Mutating a nanobody against NADH-quinone oxidoreductase subunit C

The starting design is a 121-residue nanobody (VHH) with no reliably modelled position on its target, NADH-quinone oxidoreductase subunit C from Hydrogenibacillus. All structures and binding effects described here are computed, and none is measured.

Target sequence: MAEAVPAEALLERLVSAIRTAVGPEAILEASVGPHLGPAPLLVVPPERLRAVLAFLRDEPAFRFDFLNTLHGIDRPPDRMEVFYYLQSMESGHAVALKVVVPREDPRLPSVADLYPAADWQEREAYDHFGLHFEGHPNLRRILLPDDWVGHPLRKDYAPHDEGV

Starting design: QVQLQESGGGLEQPGGSLRLSCATSGVAVRLADMGWYRQAPGKQRELVATFNIFGKTKYADFVEGRFTISRDNAKNTVYLQMNGLRPEDTAVYYCHALKTNLITDDSPEYWGQGTQVTVSS

In silico complex, binder last:
Amino acid sequence: MAEAVPAEALLERLVSAIRTAVGPEAILEASVGPHLGPAPLLVVPPERLRAVLAFLRDEPAFRFDFLNTLHGIDRPPDRMEVFYYLQSMESGHAVALKVVVPREDPRLPSVADLYPAADWQEREAYDHFGLHFEGHPNLRRILLPDDWVGHPLRKDYAPHDEGV
Amino acid sequence: QVQLQESGGGLEQPGGSLRLSCATSGVAVRLADMGWYRQAPGKQRELVATFNIFGKTKYADFVEGRFTISRDNAKNTVYLQMNGLRPEDTAVYYCHALKTNLITDDSPEYWGQGTQVTVSS
Repeated sequence: MAEAVPAEALLERLVSAIRTAVGPEAILEASVGPHLGPAPLLVVPPERLRAVLAFLRDEPAFRFDFLNTLHGIDRPPDRMEVFYYLQSMESGHAVALKVVVPREDPRLPSVADLYPAADWQEREAYDHFGLHFEGHPNLRRILLPDDWVGHPLRKDYAPHDEGV
Repeated sequence: QVQLQESGGGLEQPGGSLRLSCATSGVAVRLADMGWYRQAPGKQRELVATFNIFGKTKYADFVEGRFTISRDNAKNTVYLQMNGLRPEDTAVYYCHALKTNLITDDSPEYWGQGTQVTVSS
């Protein structure tokens, strides 16, 4: 494993490399902090998500080839967030990405073709939050019946209890 | 450290136009919900227009299509184009920023000092 680097140094390398390779607008905000653990957090616009993830996965200096987790976060009244936690199995480094989308029509690109683990995790996020992952090959419910109304982890969810 | 500085106010005739500007520092306008509010003498401050981080705009009913909020991310500036001015639009206009902290739920808000708009009766 490569020698560990401080999260601040990794953040600086990532921001510089991503802005050079993907574009200066690819990172909206970047932060480190003890509440984030050892991984820097990058906020990425939805339209640059795929390019940033492909770069992080494929760039030899980074090789973030393992998607540890993908989940939604409901932020009423007006937004949803999708959180990605990535690791490099080669270096042991980690990075977190966050994408912010409108709550009323929460859409972003699927990354299931880049990270196979995203297939099920995007379906889980769809089921729980109504996040629509554009280009996902089989975006359907996996935890609730197809005829279930609503998304139970949204903060405005009201369960339909017609039989009880 | 966040500063909002309005300009572009002044005296205008009914039916005239003004363009207000809010020069912003300490926060990127693309990462904040930006807005214009106004306060006439003896009245409560009221919303005129907002522009959220996704580009969605909202206008008060009294605007009636006369005003347009916009932003220039390169200049870090928000505008209010005011057309069809009426004496009832006379007020101090304030720029407002609701900064989104993408790490926590804190959303501090900031106000400018205001710019006077006066429409003769």

Residues are numbered sequentially along each chain, without an antibody numbering scheme. Mutations are always in the binder. Each variant is built on and compared with the baseline, the best design so far.

1. Keep, cut or indifferent: what do the predictions say about D33E/F54L?

Result: Cut; predicted binding worsens. D33E lengthens an acidic side chain in CDR1, and F54L replaces an aromatic ring in CDR2 with a smaller, branched group. Neither design settles on the target, so there are no dependable contacts to explain the drop.

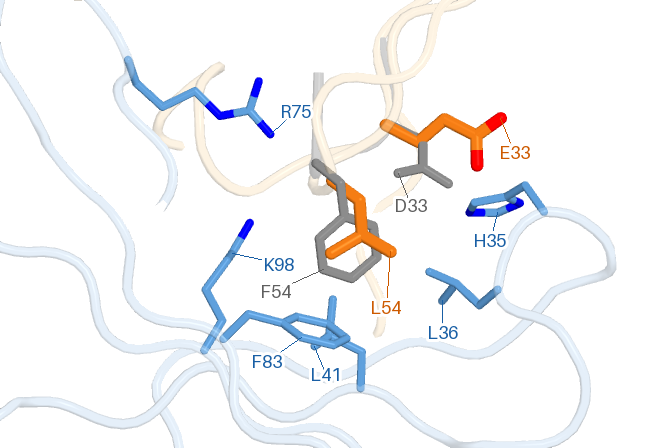
D33E/F54L near target H35, L36, L41, R75, F83 and K98, with the old binder laid onto the new pose, old side chains gray, new ones orange and target residues blue. Throughout, dashed lines are the polar contacts of just the one model drawn; the discussion ignores those that don't recur across predictions.

2. In which direction does F54Y/D105N push predicted binding?

Result: Downward. The CDR2 ring gains a hydroxyl, and position 105 in CDR3 loses its negative charge while keeping its size. The placement remains uncertain, leaving the cause unclear.

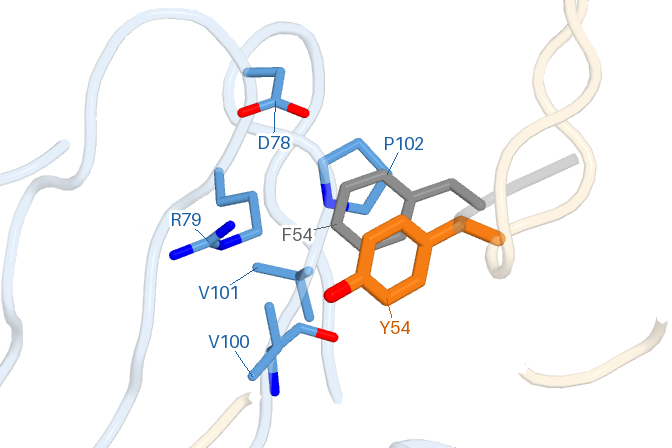
F54Y with target D78, R79, V100, V101 and P102.

3. Is I53Y/F54W/L102M expected to help or hurt?

Result: It hurts predicted binding. Two larger side chains in CDR2 and a flexible methionine in CDR3 still yield no credible pose from which to read contacts. The starting design remains the baseline.

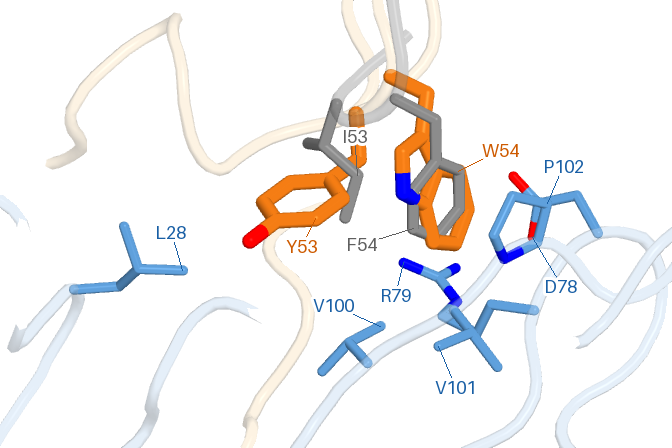
I53Y and F54W with target L28, D78, R79, V100, V101 and P102.

4. Is predicted binding preserved, improved or reduced following T100I/N101Y/D105F?

Result: Improved. With three polar CDR3 residues made more hydrophobic, the binder takes up a defined position. F105 rests against target R75, plausibly because an aromatic ring suits arginine's flat head and hydrocarbon stem. I100 only grazes target E29 and R79, and Y101 grazes E29. F105 makes the firmest contact of the three, but the credit belongs to the set, which enters the baseline.

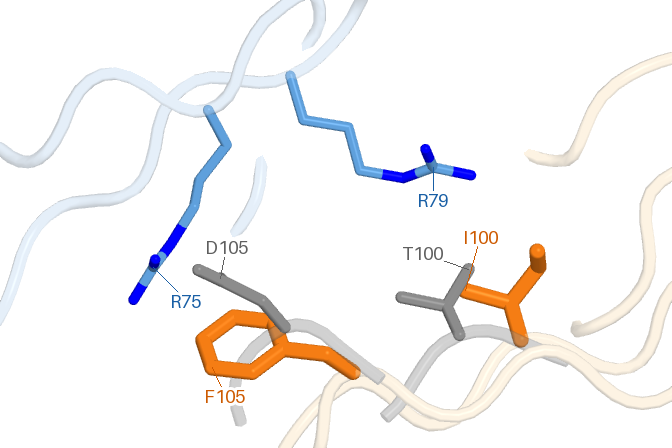
T100I and D105F with target R75 and R79.

5. True or false: with F54Y/Y101F, the binder is predicted to bind less well than the baseline.

Result: True, and by a wide margin. In the baseline, CDR2's F54 nestles against target R79, V100, V101 and P102, while binder Y101 just reaches E29. Adding a hydroxyl to the first and removing one from the second leaves no reliable pose. The largely nonpolar patch around F54 may accept a hydroxyl poorly, though either mutation could be responsible.

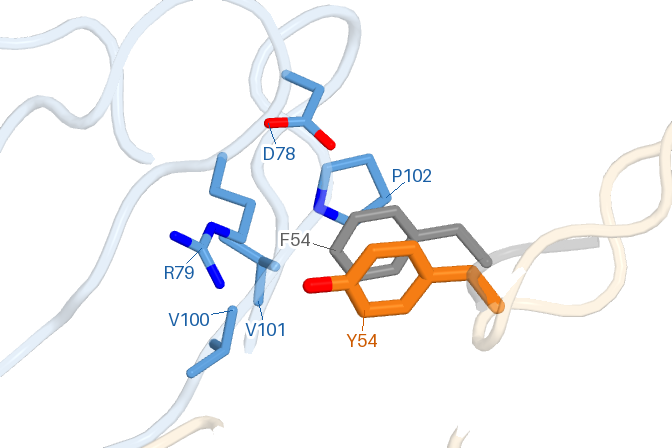
F54Y with target D78, R79, V100, V101 and P102.

6. How is predicted binding affected by R30G/L102I?

Result: Negatively, and severely so. Before the change, R30 in CDR1 forms a salt bridge with target E25. Binder L102 lies against target L28, V43 and V100, and its backbone hydrogen-bonds to E29 and K98. The variant has no settled placement. Glycine cannot make the salt bridge, and isoleucine branches closer to the backbone than leucine, so either could disturb the fit.

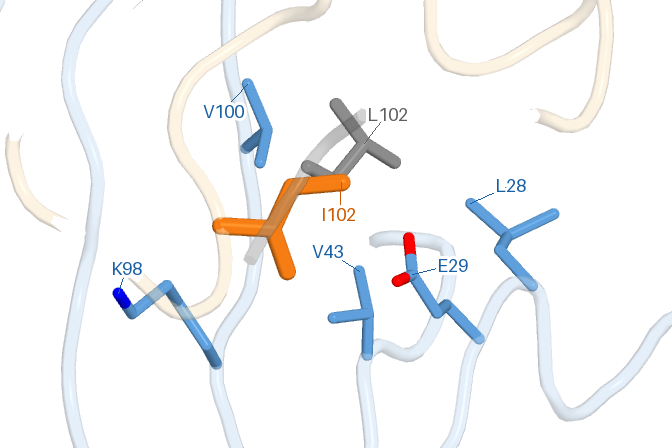
L102I with target L28, E29, V43, K98 and V100.

7. What is the call on N52D/K99R: keep, cut or indifferent?

Result: Keep; predicted binding improves. In CDR3, K99 has no lasting contact, whereas R99 forms a salt bridge with target E29. Binder L102 now packs against E29 too. Arginine's broad, charged tip is well suited to a carboxylate and offers a likely explanation. Position 52 in CDR2 holds no contact before or after, although an indirect contribution is possible. Both mutations carry forward.

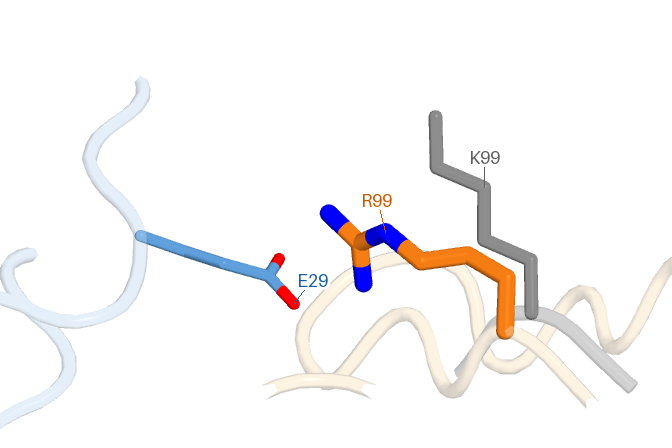
K99R with target E29.

8. Which way does F54W/R99Y/L102M move predicted binding?

Result: Steeply downward. Three contact residues change together, and the pose becomes unreliable. Tryptophan is bulkier than the F54 ring beside target V100 and P102, tyrosine lacks the charge to pair with E29, and methionine reshapes the side chain against L28 and V43. Their separate effects cannot be told apart.

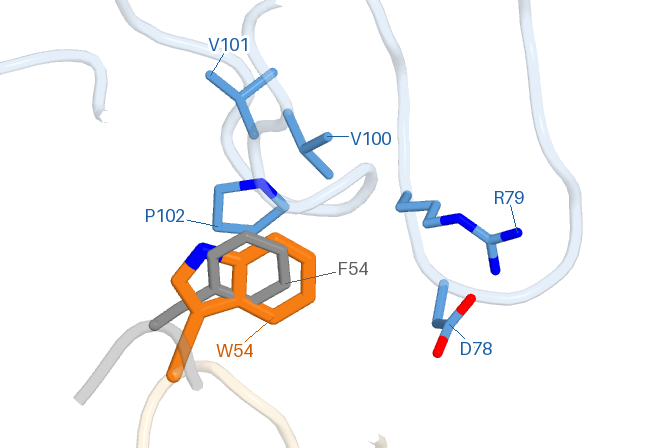
F54W with target D78, R79, V100, V101 and P102.

9. Does Y101K/L102W help or hurt in the model?

Result: It hurts predicted binding badly. Lysine might seem a natural partner for target E29, which Y101 only brushes, but the variant finds no dependable position. Tryptophan may be too large for leucine's place among target L28, E29, V43 and V100. The lysine could also contribute to the loss.

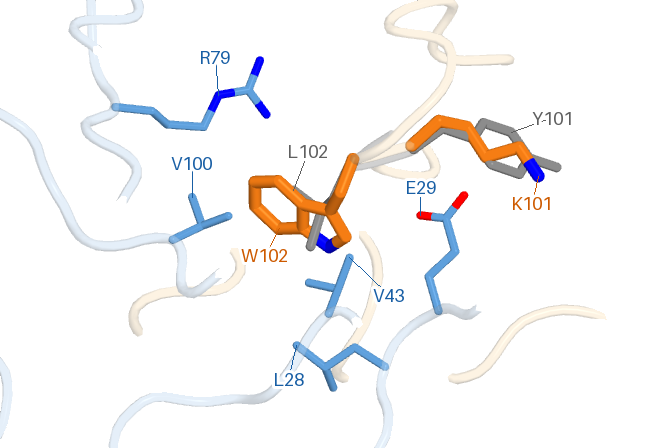
Y101K/L102W with target L28, E29, V43, R79 and V100.

10. After F54Y/R99L/Y101H, is computed binding preserved, improved or reduced?

Result: Greatly reduced. Leucine cannot maintain R99's salt bridge to target E29, histidine shrinks the ring that skims the same residue, and a hydroxyl again enters the F54 contact. No clear pose remains. Every variant containing F54Y so far fares poorly, but always alongside other mutations.

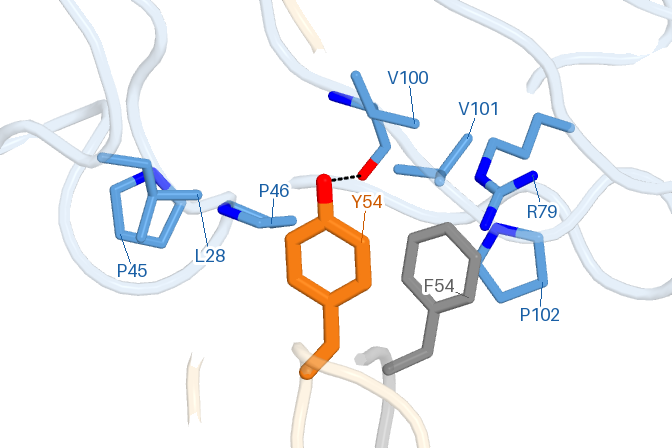
F54Y with target L28, P45, P46, R79, V100, V101 and P102.

11. True or false: I53F/P108S leaves predicted binding weaker than the baseline's.

Result: False; it is predicted to be much stronger. In CDR2, I53 has no consistent contact, while F53 packs against target L28 and V100. Binder L102 gives up its own contact with V100. The longer, flat side chain probably covers this hydrophobic surface better. Position 108 in CDR3 makes no lasting contact either way, though replacing proline may alter the loop's flexibility. The pair joins the baseline.

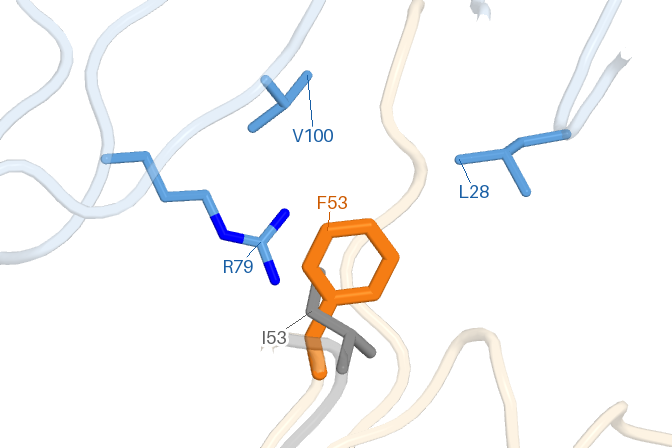
I53F with target L28, R79 and V100.

12. How does R99S/Y101W affect predicted binding?

Result: Very negatively. Serine is short and uncharged, and the salt bridge to target E29 disappears. W101 touches E29 as lightly as tyrosine does, so its extra bulk adds no firm contact. Binder F53 also trades target L28 for R79. The lost charge pair is a likely cause, with the shift in CDR2 perhaps adding to it.

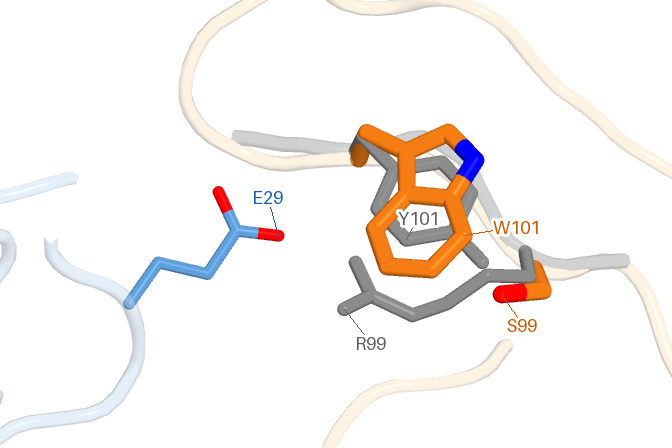
R99S/Y101W with target E29.

13. Would the model keep I100T/Y101N/F105G, cut it or be indifferent?

Result: Cut; predicted binding worsens. Binder positions 100 and 101 return to their starting residues and retain their faint contacts with target R79 and E29, respectively. Glycine, however, loses the packing that F105 now makes against R75 and E81. This suggests that the ring at 105 matters most of the three, without proving it.

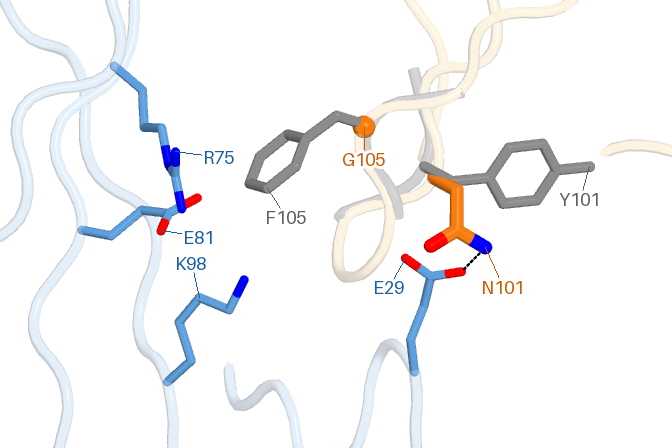
Y101N and F105G with target E29, R75, E81 and K98.

14. In which direction does F54W/F105D send predicted binding?

Result: Far downward. W54 contacts the same target residues as F54: R79, V100, V101 and P102. D105 exchanges packing on R75 and E81 for a salt bridge with R79, and binder F53 loses both L28 and V100. The larger ring may crowd its neighbour, or the change at 105 may shift the binder. In either case, a new salt bridge apparently fails to repay the lost packing.

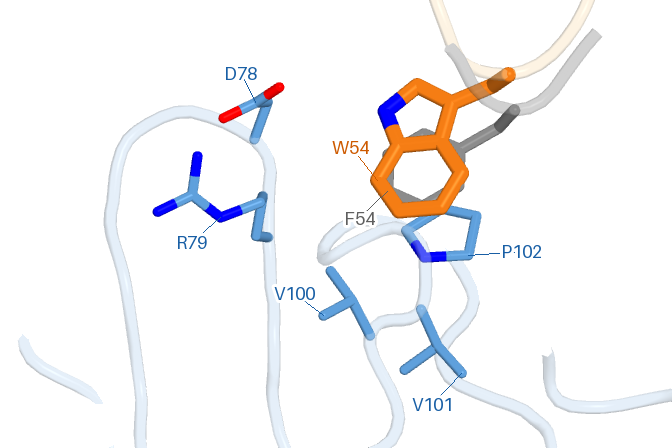
F54W with target D78, R79, V100, V101 and P102.

15. Is L31K/F54M predicted to help or hurt?

Result: It hurts predicted binding greatly. In the baseline, CDR1's L31 leans on target L28. Lysine brings a charge to that nonpolar contact, while methionine removes the rigid ring beside target R79, V100, V101 and P102. Either could explain why the binder no longer has a well-defined position.

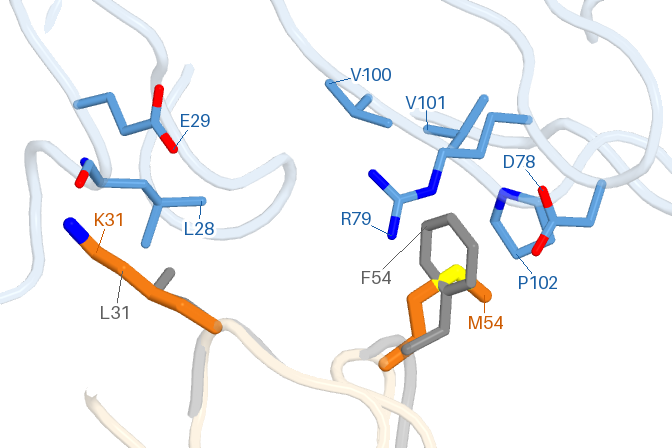
L31K/F54M with target L28, E29, D78, R79, V100, V101 and P102, the variant laid onto the earlier design's pose.

The best design overall is variant 11, which carries N52D/I53F/K99R/T100I/N101Y/D105F/P108S. It is predicted to bind far better than the start, with moderate confidence in the modelled interface.

Final design: QVQLQESGGGLEQPGGSLRLSCATSGVAVRLADMGWYRQAPGKQRELVATFDFFGKTKYADFVEGRFTISRDNAKNTVYLQMNGLRPEDTAVYYCHALRIYLITFDSSEYWGQGTQVTVSS

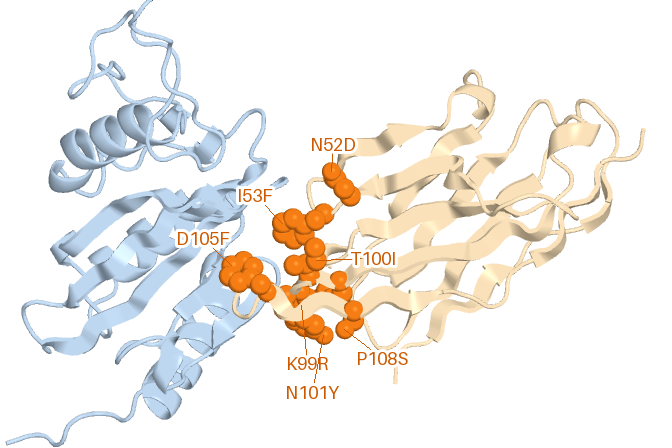
The whole final complex, with the target pale blue, the binder pale orange and side chains that differ from the start as orange spheres.

The predictions favor hydrophobic cover over the target's strands. Binder L31 and F53 meet target L28, F53 also reaches V100, and F54 lies against R79, V100, V101 and P102. In CDR3, L102 packs on target L28, E29 and V43, with backbone hydrogen bonds to E29 and K98. Binder I103, which no variant changes, adds a backbone hydrogen bond to E29 and packs on E29, A30, S31, L41, V43 and the helical L36. Among the charged contacts, the predictions favor arginine at binder position 99 to pair with target E29, and phenylalanine at 105 against R75 and E81.

They argue against removing the charge at 99, putting glycine or aspartate at 105, or replacing F54 or L102, even with similar side chains. Because every variant combines mutations, these preferences for individual positions remain inferences. Binder D33 still sits near the like-charged target D78, a possible repulsion whose removal is untested.